The target is an NAD(P)H-dependent oxidoreductase from Actinomadura.

Target sequence: MEDRWSALAQSAARREGPKVRIAIIITGAADHADRAVAEWLAGRVHARGDAEVDLLDLGAACLPDRPAAHLPTPPAVRDLTPWLGAANGFLLVLPGTPPDQVRRAVSWCGDCWRAKPVGLIWYGVVPDAEGEVCALEVRSLLDSVGAVTIGEAVRFADSDRSGQADLMLAELVSRAREVPDTPCTAETPLE

Starting nanobody, numbered sequentially along the chain: QVQLQESGGGLVQAGGSLRLSCAAAGRTEYITRMGWFRQAPGKEREFVGTMYWLTGSTYYADSVKGRFIISRDNAKNTVYLQMNSLKPEDTAVYYCAAKTIFVGKGDDLDYWGQGTQVTVSS

Predicted complex (target, then binder):
């Protein structure tokens, strides 16, 4: 095992067991509201002691739209793919509308999501109907590549968000433990 | 890239106190948490404690809870480890570490300092 922070931080405090890797994904809000939610989630995962966390900013990743014929994998896709592939499960931090960055990550890296559990958290002040439409659209996108969205989306603004998040994390980690560590590669356009 | 510089190590008697500092430089805007690890002679490196940067939440290994306190100086990108009630078993090289958020580079997300020796005499 290399000297990776997450592996070292978790092994000292908890009973040994398979380490689950969770990727928390944000889309790059200018005011860092999504990053604050992501750090809050990471802290709750850390308190469990049975999973590792990486934070990924898809807004900063700057993924291009996937063209019909693109021979070399773009550097942005190549750089992102190992982190998506290493994750056994995901938490998506959503701003209340489906972000293009998520669509692009699914389009380029669909195999990285297949059979993996995904929890959805949204933040910001949006009407319930808009949040529900966003959650349905994101679920449909993830279903199209074989991901497994778990439970109902957690609303960060709700007063009971901590209890909701803890229930989601328990299911997420449990399902993620059953996912094999299968490497994925960026798909090359073939036709 | 993030560079980490530890300071404050030394020799101290059991029951004493010592404060370590770690200054971060470089692309510090991507740091999501900073923390401390230690390695005693002949042992594997072990977690001591961490602080999440935006939320300020802290977490500690059981062996140091109640004795060690992590704090920070927001203006200086610096994290501190206040070590109280030191025991001979706290003798180790102490490493500062930082974890960053992925932002589209191919680099690792983990950064380590060079280490500073802490020796607790009985």
């Amino acid at each position: 095992m290399e000297d990776r922070w997450s592996a070292l931080a978790q092994s000292a405090a908890r009973r040994e067991g398979p380490k689950v890797r969770i990727a928390i994904i944000i889309t790059g809000a200018a005011d860092h509201a999504d990053r604050a939610v992501a750090e809050w989630l990471a802290g709750r995962v850390h308190a469990r002691g049975d999973a590792e966390v990486d934070l990924l900013d898809l807004g900063a990743a700057c993924l291009p739209d996937r063209p019909a014929a693109h021979l070399p994998t773009p550097p942005a896709v190549r750089d992102l793919t190992p982190w998506l592939g290493a994750a056994n499960g995901f938490l998506l931090v959503l701003p209340g509308t489906p972000p293009d960055q998520v669509r692009r990550a699914v389009s380029w890296c669909g195999d990285c999501w297949r059979a993996k559990p995904v929890g959805l958290i949204w933040y910001g002040v949006v009407p319930d109907a808009e949040g529900e439409v966003c959650a349905l659209e994101v679920r449909s996108l993830l279903d199209s590549v074989g991901a497994v969205t778990i439970g109902e989306a957690v609303r960060f603004a709700d007063s009971d968000r901590s209890g909701q998040a803890d229930l989601m994390l328990a299911e997420l980690v449990s399902r993620a433990r059953e996912v094999p560590d299968t490497p994925c590669t960026a798909e090359t356009p073939l036709e | 890239q993030v560079q980490l510089q530890e300071s404050g190590g030394g020799l101290v008697q059991a029951g004493g106190s010592l404060r370590l500092s770690c200054a971060a430089a470089g692309r510090t805007e991507y740091i999501t948490r900073m923390g401390w690890f230690r390695q005693a002679p002949g042992k594997e490196r072990e977690f001591v404690g961490t602080m999440y940067w935006l939320t300020g939440s802290t977490y500690y290994a059981d062996s140091v809870k109640g004795r060690f306190i992590i704090s920070r100086d927001n203006a200086k990108n610096t994290v501190y480890l206040q070590m109280n009630s030191l025991k001979p078993e706290d003798t180790a090289v102490y490493y500062c570490a930082a974890k960053t958020i992925f932002v589209g580079k191919g680099d690792d997300l983990d950064y380590w300092g060079q280490g500073t020796q802490v020796t607790v005499s009985s």

Every structure here is a prediction, and each verdict on binding comes from how those modelled interfaces score, with nothing measured.

## Positions 32 and 109

What does p.Thr32Lys/p.Leu109Met do to the starting design, our first reference? The variant ranks far worse. In the reference, the binder's Thr32 in CDR1 rests against target Leu55, and its Leu109 in CDR3 lies against target Trp83. The variant cannot be placed on the target with confidence, so there are no new contacts to compare. A long, charged lysine may be a poor neighbor for leucine, but either substitution could be responsible.

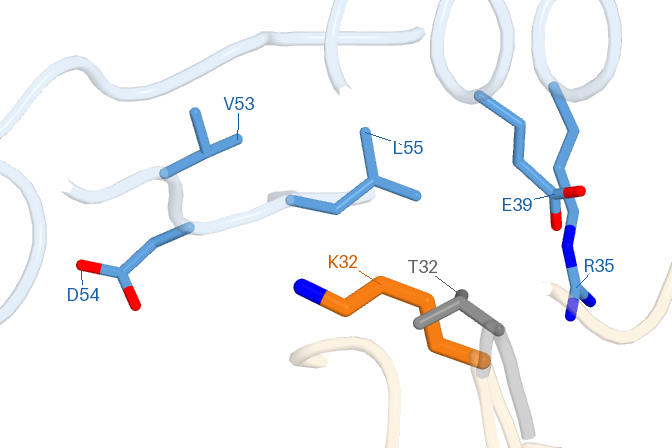
The p.Thr32Lys site near target Arg35, Glu39 and Leu55, with the old side chain in gray, the new one in orange and target residues in blue. Each close-up shows one of several predicted models, with close polar atoms joined by dashes; the discussion ignores those that don't recur across predictions.

## Positions 59 and 104

How does p.Tyr59Arg/p.Gly104Ala fare? It is expected to be a much weaker binder. Tyr59 in CDR2 lies along a target helix, touching Gly43, His46 and Ala47 and hydrogen bonding to the Gly43 backbone. Gly104 in CDR3 only grazes target Ala61 and Asp79. No reliable complex emerges for the variant. Losing the flat tyrosine ring could be costly, as could losing glycine's backbone freedom, and this pair cannot separate the two.

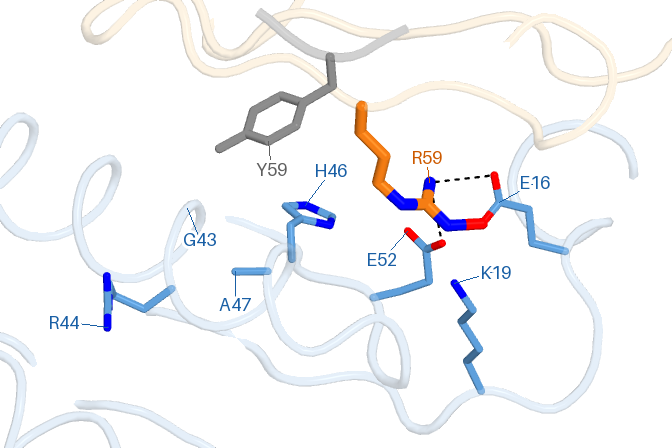
A close view of p.Tyr59Arg with target Gly43, Arg44, His46 and Ala47.

## Aspartate at position 54

What happens with p.Leu54Asp? It underperforms badly in silico. The binder's Leu54 in CDR2 nestles against target Arg35, Ala36 and Glu39, and forms a backbone hydrogen bond to Glu39. With aspartate, the binding mode becomes uncertain. The nearby arginine might seem to invite an acid, but the likely problem is that aspartate removes nonpolar surface while bringing a negative charge close to Glu39.

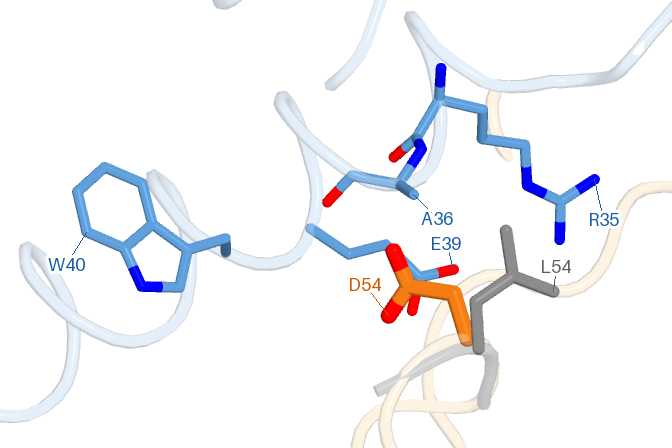
The p.Leu54Asp variant laid onto the earlier design's pose, beside target Arg35, Ala36, Glu39 and Trp40.

## Positions 32 and 35

Does p.Thr32Asn/p.Gly35Leu change the picture? It ranks about level with the reference, which stays in place. Asn32 touches target Leu55 as threonine does, while Leu35 makes no consistent contact where glycine brushed target Trp5.

The nanobody also shifts on the target. Its Arg33 and Thr50 leave Trp5, and its Trp53 loses a backbone hydrogen bond to Glu39. In exchange, its Thr55 gains a hydrogen bond to Glu39 and its Ile101 reaches Arg35, although its Lys99 comes near the like charge of Arg21. These gains and losses may roughly cancel.

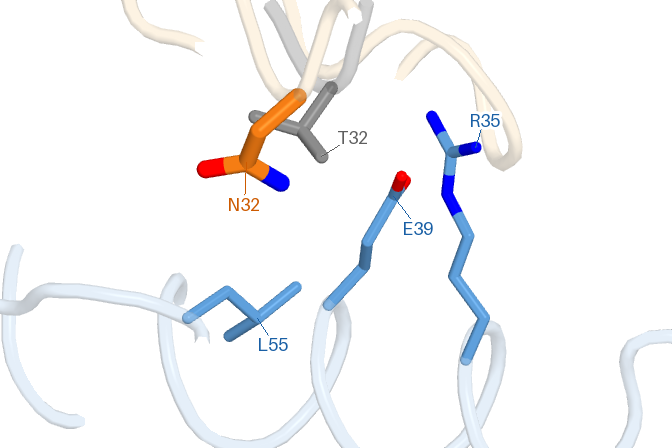
The p.Thr32Asn substitution shown with target Arg35, Glu39 and Leu55.

## Tyrosine at position 102

What comes of p.Phe102Tyr? Predicted binding is essentially unchanged, and the substitution is not kept. Phe102 in CDR3 pairs its backbone with that of target Leu55 and Asp57, part of a strand, and sets its ring among Leu56, Asp79, Leu80 and Trp83. Tyrosine keeps the pairing and most of the ring contacts, dropping Asp79 but adding a hydrogen bond to the Leu80 backbone. Elsewhere, binder Thr55 loses its backbone hydrogen bond to target Glu39. The site appears to have room for a hydroxyl, with no net benefit here.

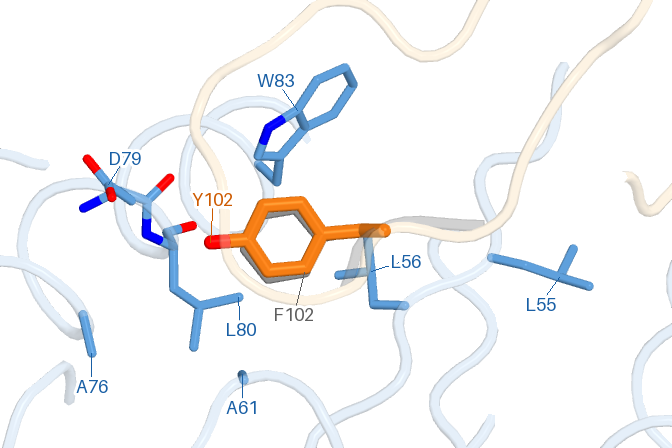
The p.Phe102Tyr substitution among target Leu56, Asp79, Leu80 and Trp83.

## Positions 102 and 108

Where does p.Phe102Ala/p.Asp108Ile land? It ranks worse than the reference. Ala102 retains the backbone pairing and still touches target Leu56 and Trp83, but no longer reaches Asp79 or Leu80. Position 108, also in CDR3, has no lasting target contact as either residue. The missing ring is the more obvious explanation, though an indirect effect of Ile108 cannot be excluded.

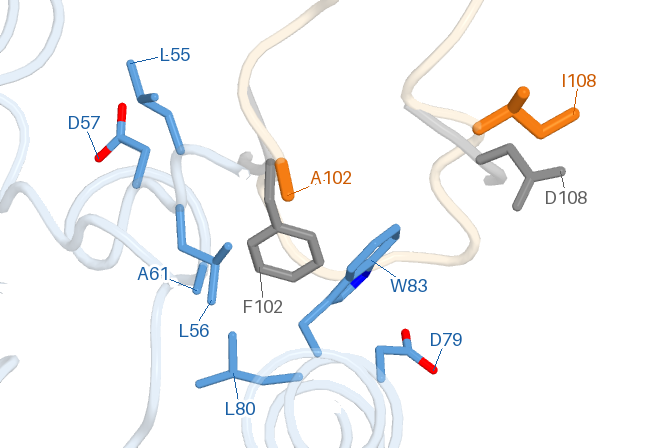
The p.Phe102Ala/p.Asp108Ile variant in close-up, with target Leu56, Asp79, Leu80 and Trp83.

## Positions 33 and 34

What is the effect of p.Arg33Ser/p.Met34Val in CDR1? The ranking hardly moves, so the reference stands. Ser33 touches target Trp5 as arginine does, and position 34 only skims that tryptophan before and after. The binder's framework residue Phe47 picks up a contact with target Ala12. At least in this pairing, arginine's length and charge seem dispensable.

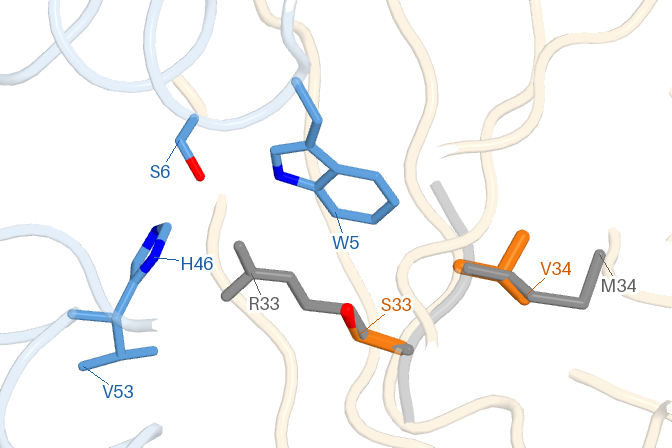
The p.Arg33Ser/p.Met34Val substitutions with target Trp5, Ser6, His46 and Val53.

## Positions 33 and 52

How does p.Arg33Gln/p.Tyr52Phe compare? It outperforms the reference in silico and takes its place. Gln33 preserves the contact with target Trp5 without a positive charge. In CDR2, Tyr52 lay against target Ala42, Gly43 and His46, whereas Phe52 meets Glu39, Ala42 and Gly43. Binder Thr32 also gains a contact with Glu39. A ring without a hydroxyl may sit more comfortably on this stretch of helix, but the pair alone does not show which substitution matters. Both are carried forward.

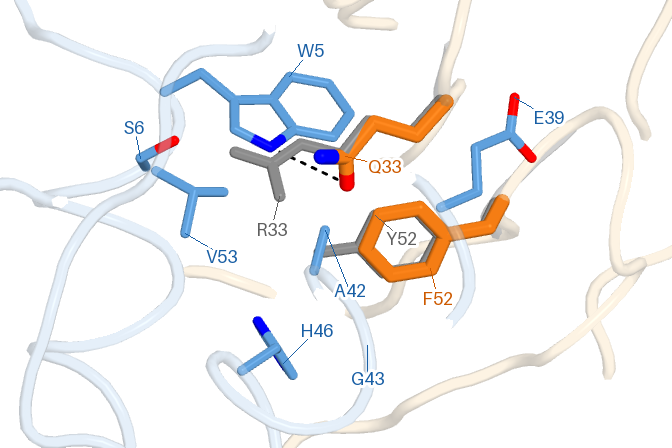
The p.Arg33Gln/p.Tyr52Phe substitutions alongside target Trp5, Glu39, Ala42, Gly43 and His46.

## Positions 54 and 110

What about p.Leu54Asn/p.Asp110Val? The pair is expected to hurt binding. Asn54 keeps its contact and backbone hydrogen bond with target Glu39 but lets go of Arg35 and Ala36, and the binder's neighboring Trp53 and Thr55 lose their backbone hydrogen bonds to Glu39.

In CDR3, Asp110 forms a salt bridge with target Arg4 and a hydrogen bond to the Trp5 backbone. Valine can do neither and simply leans on Asp3 and Trp5. Both sites give up plausible sources of stability, so the blame cannot be assigned to one.

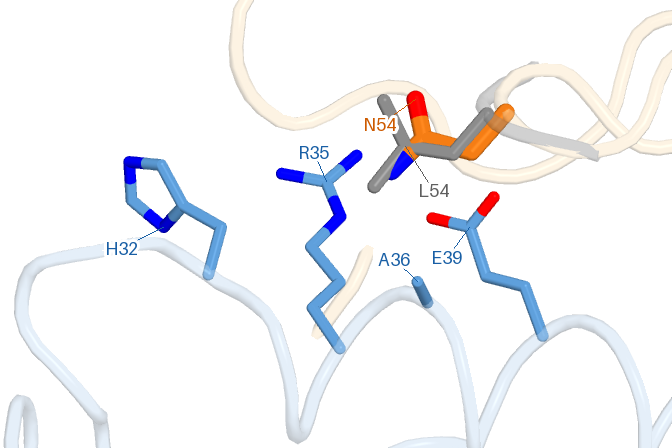
A close view of p.Leu54Asn with target His32, Arg35, Ala36 and Glu39.

## Arginine at position 105

Does p.Lys105Arg make a difference? Very little, as it ranks alongside the reference and is not adopted. Either positive side chain at this CDR3 position only brushes target Asp79, with no salt bridge. A few contacts disappear elsewhere, including binder Thr32 with target Glu39, at no evident cost. The position is probably too peripheral for such a conservative swap to register.

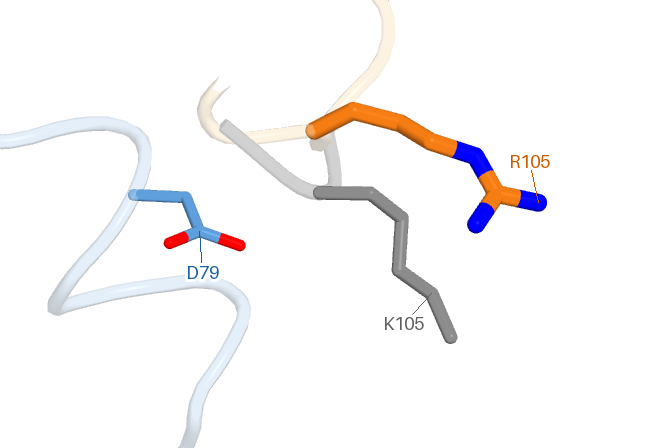
The p.Lys105Arg substitution next to target Asp79.

## Another pair at 59 and 104

How does p.Tyr59Asn/p.Gly104Asp perform? It ranks far below the reference. Asn59 touches and hydrogen bonds to target His46, but gives up tyrosine's contact and backbone hydrogen bond with Gly43. Asp104 lightly touches target Ala60 and Asp79, putting an acid near another acid. Both variants that replace Tyr59 and Gly104 together fare very poorly, which argues for keeping them without revealing which matters more.

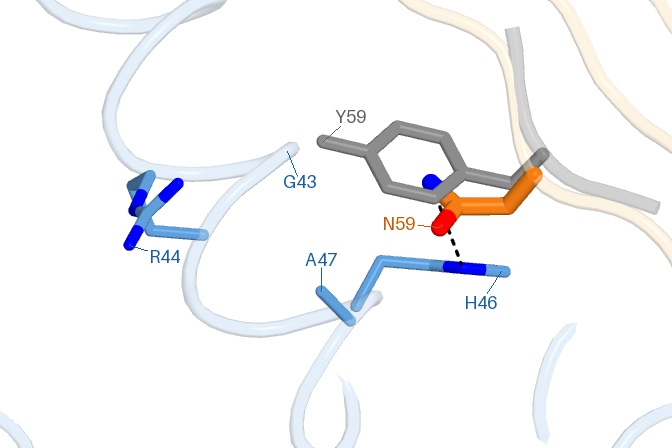
The p.Tyr59Asn substitution beside target Gly43, Arg44, His46 and Ala47.

## Isoleucine at position 54

What does p.Leu54Ile bring? It is expected to be a stronger binder and becomes the reference. Ile54 touches the same target residues as leucine, Arg35, Ala36 and Glu39, and keeps the backbone hydrogen bond to Glu39, so the contacts alone do not explain the gain. Branching closer to the backbone may improve the fit or steady the loop. Together with the aspartate and asparagine variants, this suggests a preference for nonpolar bulk.

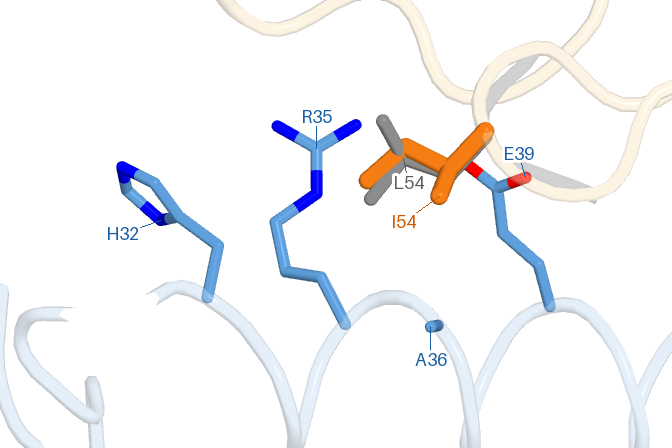
The p.Leu54Ile substitution with target His32, Arg35, Ala36 and Glu39.

## Isoleucine at position 33

And how does p.Gln33Ile turn out? It underperforms by a wide margin in silico. Ile33 still touches target Trp5, but binder Asp110 loses its hydrogen bond to the Trp5 backbone. Binder Lys99 also moves away from the like charge of target Arg4, which should be no hardship. These changes only partly account for so large a drop. Arginine, serine and glutamine are all polar and unbranched near the backbone, so isoleucine's shape or greasiness may disturb the arrangement around Trp5.

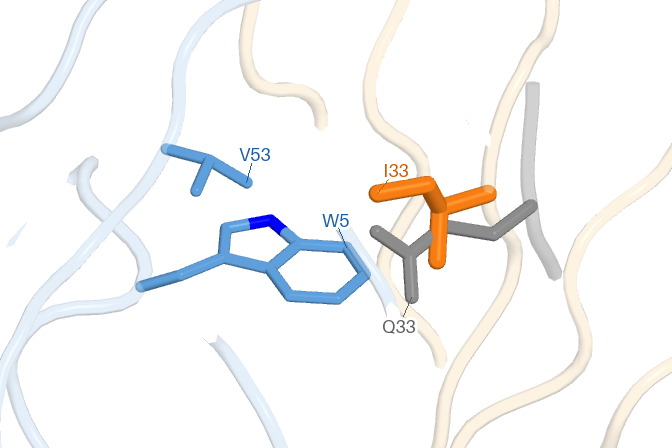
The p.Gln33Ile substitution near target Trp5 and Val53.

## Tyrosine at position 52

What happens when p.Phe52Tyr restores the original residue? The variant ranks worse. Both rings touch target Glu39, Ala42 and Gly43, and the hydroxyl finds no hydrogen bond partner on the target. It may be partly shielded from water without compensation, though that is an inference. This single substitution does show that phenylalanine is favored in the current background, and Phe52 stays.

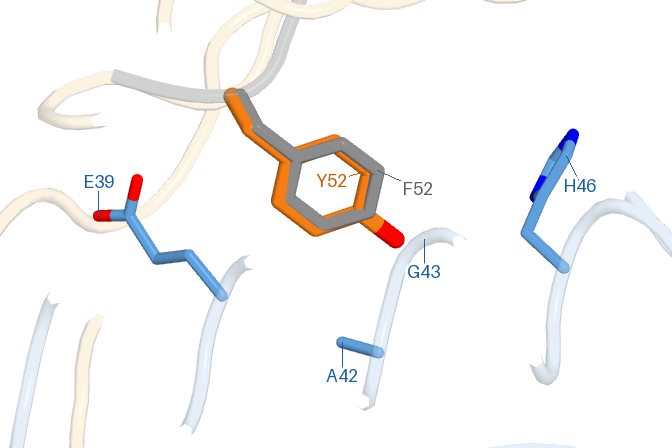
The p.Phe52Tyr substitution with target Glu39, Ala42, Gly43 and His46.

## Positions 55 and 102

How does p.Thr55Val/p.Phe102Tyr do? It is expected to help binding, and both substitutions enter the reference. In CDR2, valine swaps threonine's hydroxyl for a methyl group. It keeps the contacts with target Glu39 and Trp40, along with the backbone hydrogen bond to Glu39, and adds Ala36. Tyr102 retains all of phenylalanine's contacts and now hydrogen bonds to the backbone of target Asp79 and Leu80.

Tyr102 alone was neutral earlier, which makes Val55 a tempting explanation. However, the background has changed since then and Val55 is never tested alone, so the credit belongs to the pair.

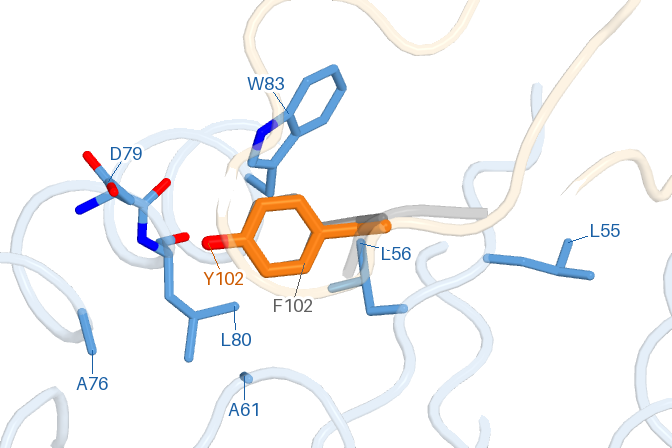
The p.Phe102Tyr half of the pair, with target Leu56, Asp79, Leu80 and Trp83.

## Arginine at position 53

What follows from p.Trp53Arg in CDR2? It comes out about even in silico, and tryptophan is retained. Either residue engages target Glu39 through a backbone hydrogen bond, and arginine forms no salt bridge with it. The binder's Thr32 and Tyr59 lose touch with target Glu39 and Ala47, respectively. An interaction made through the backbone would explain why such different side chains are tolerated.

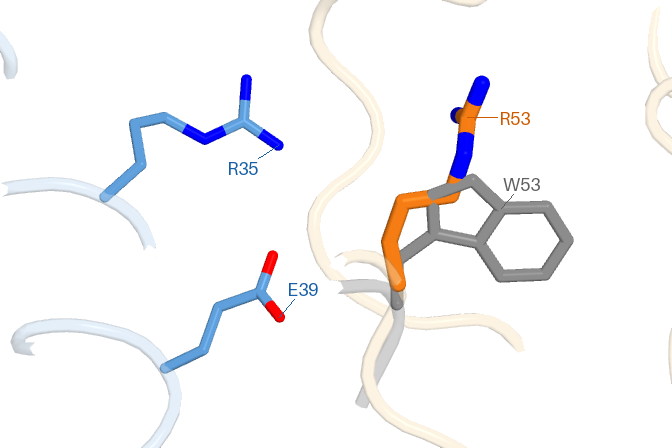
The p.Trp53Arg substitution near target Arg35 and Glu39.

## Valine at position 102

What does p.Tyr102Val do? It is expected to be a weaker binder than the reference. Val102 still pairs with the backbone of target Leu55 and Asp57 and touches Leu56 and Trp83, but the contacts and hydrogen bonds with Asp79 and Leu80 are gone. A new contact between binder Leu109 and target Arg4 does not make up the difference. Echoing the alanine variant, this suggests that the site needs the reach of an aromatic ring.

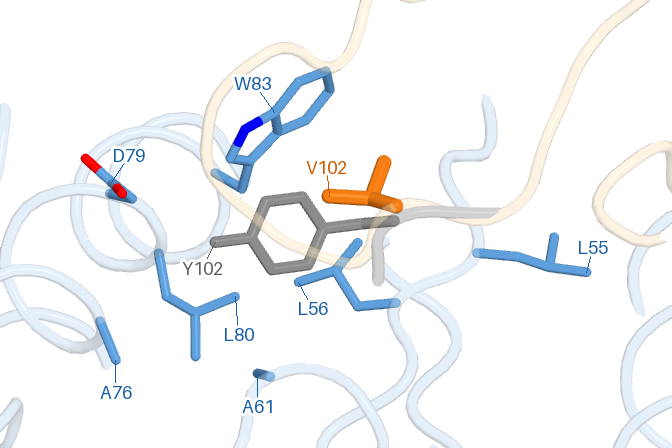
The p.Tyr102Val substitution among target Leu56, Asp79, Leu80 and Trp83.

## What this target wants

The best design carries p.Arg33Gln/p.Tyr52Phe/p.Leu54Ile/p.Thr55Val/p.Phe102Tyr. It ranks far better than the starting nanobody, and its interface is predicted with confidence.

Final sequence: QVQLQESGGGLVQAGGSLRLSCAAAGRTEYITQMGWFRQAPGKEREFVGTMFWIVGSTYYADSVKGRFIISRDNAKNTVYLQMNSLKPEDTAVYYCAAKTIYVGKGDDLDYWGQGTQVTVSS

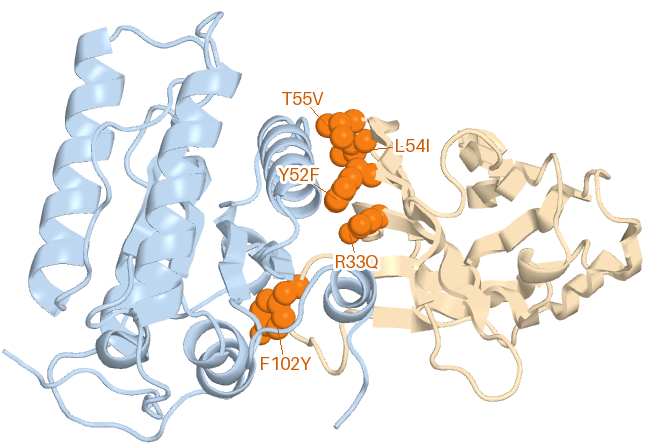
The whole final complex, with the target in pale blue, the binder in pale orange and side chains that differ from the start as orange spheres.

Along the target helix from Arg35 to Ala47, the predictions favor a largely nonpolar CDR2 face: phenylalanine at binder position 52, isoleucine at 54 and, with less direct evidence, valine at 55. Backbone hydrogen bonds from positions 53 to 55 hold this loop to target Glu39. Tyr59 covers the helix farther along and is best kept, together with Gly104.

At the target strand from Leu55 to Asp57, the models favor backbone pairing with CDR3. Binder Ile101 lies against the strand, and position 102 needs an aromatic ring long enough to reach target Asp79 and Leu80 while touching Trp83.

Target Trp5 is surrounded by the binder's Gln33, Phe37, Thr50, Ala97, Lys99, Asp110 and Trp112. Here the predictions support a polar residue at 33 and, more tentatively, keeping Asp110 for its hydrogen bond to the Trp5 backbone. Positions 53 and 105 both tolerate arginine.

The predictions argue against aspartate and probably asparagine at binder position 54, a hydroxyl on the ring at 52, isoleucine at 33, small side chains at 102, and the combination of Lys32 with Met109.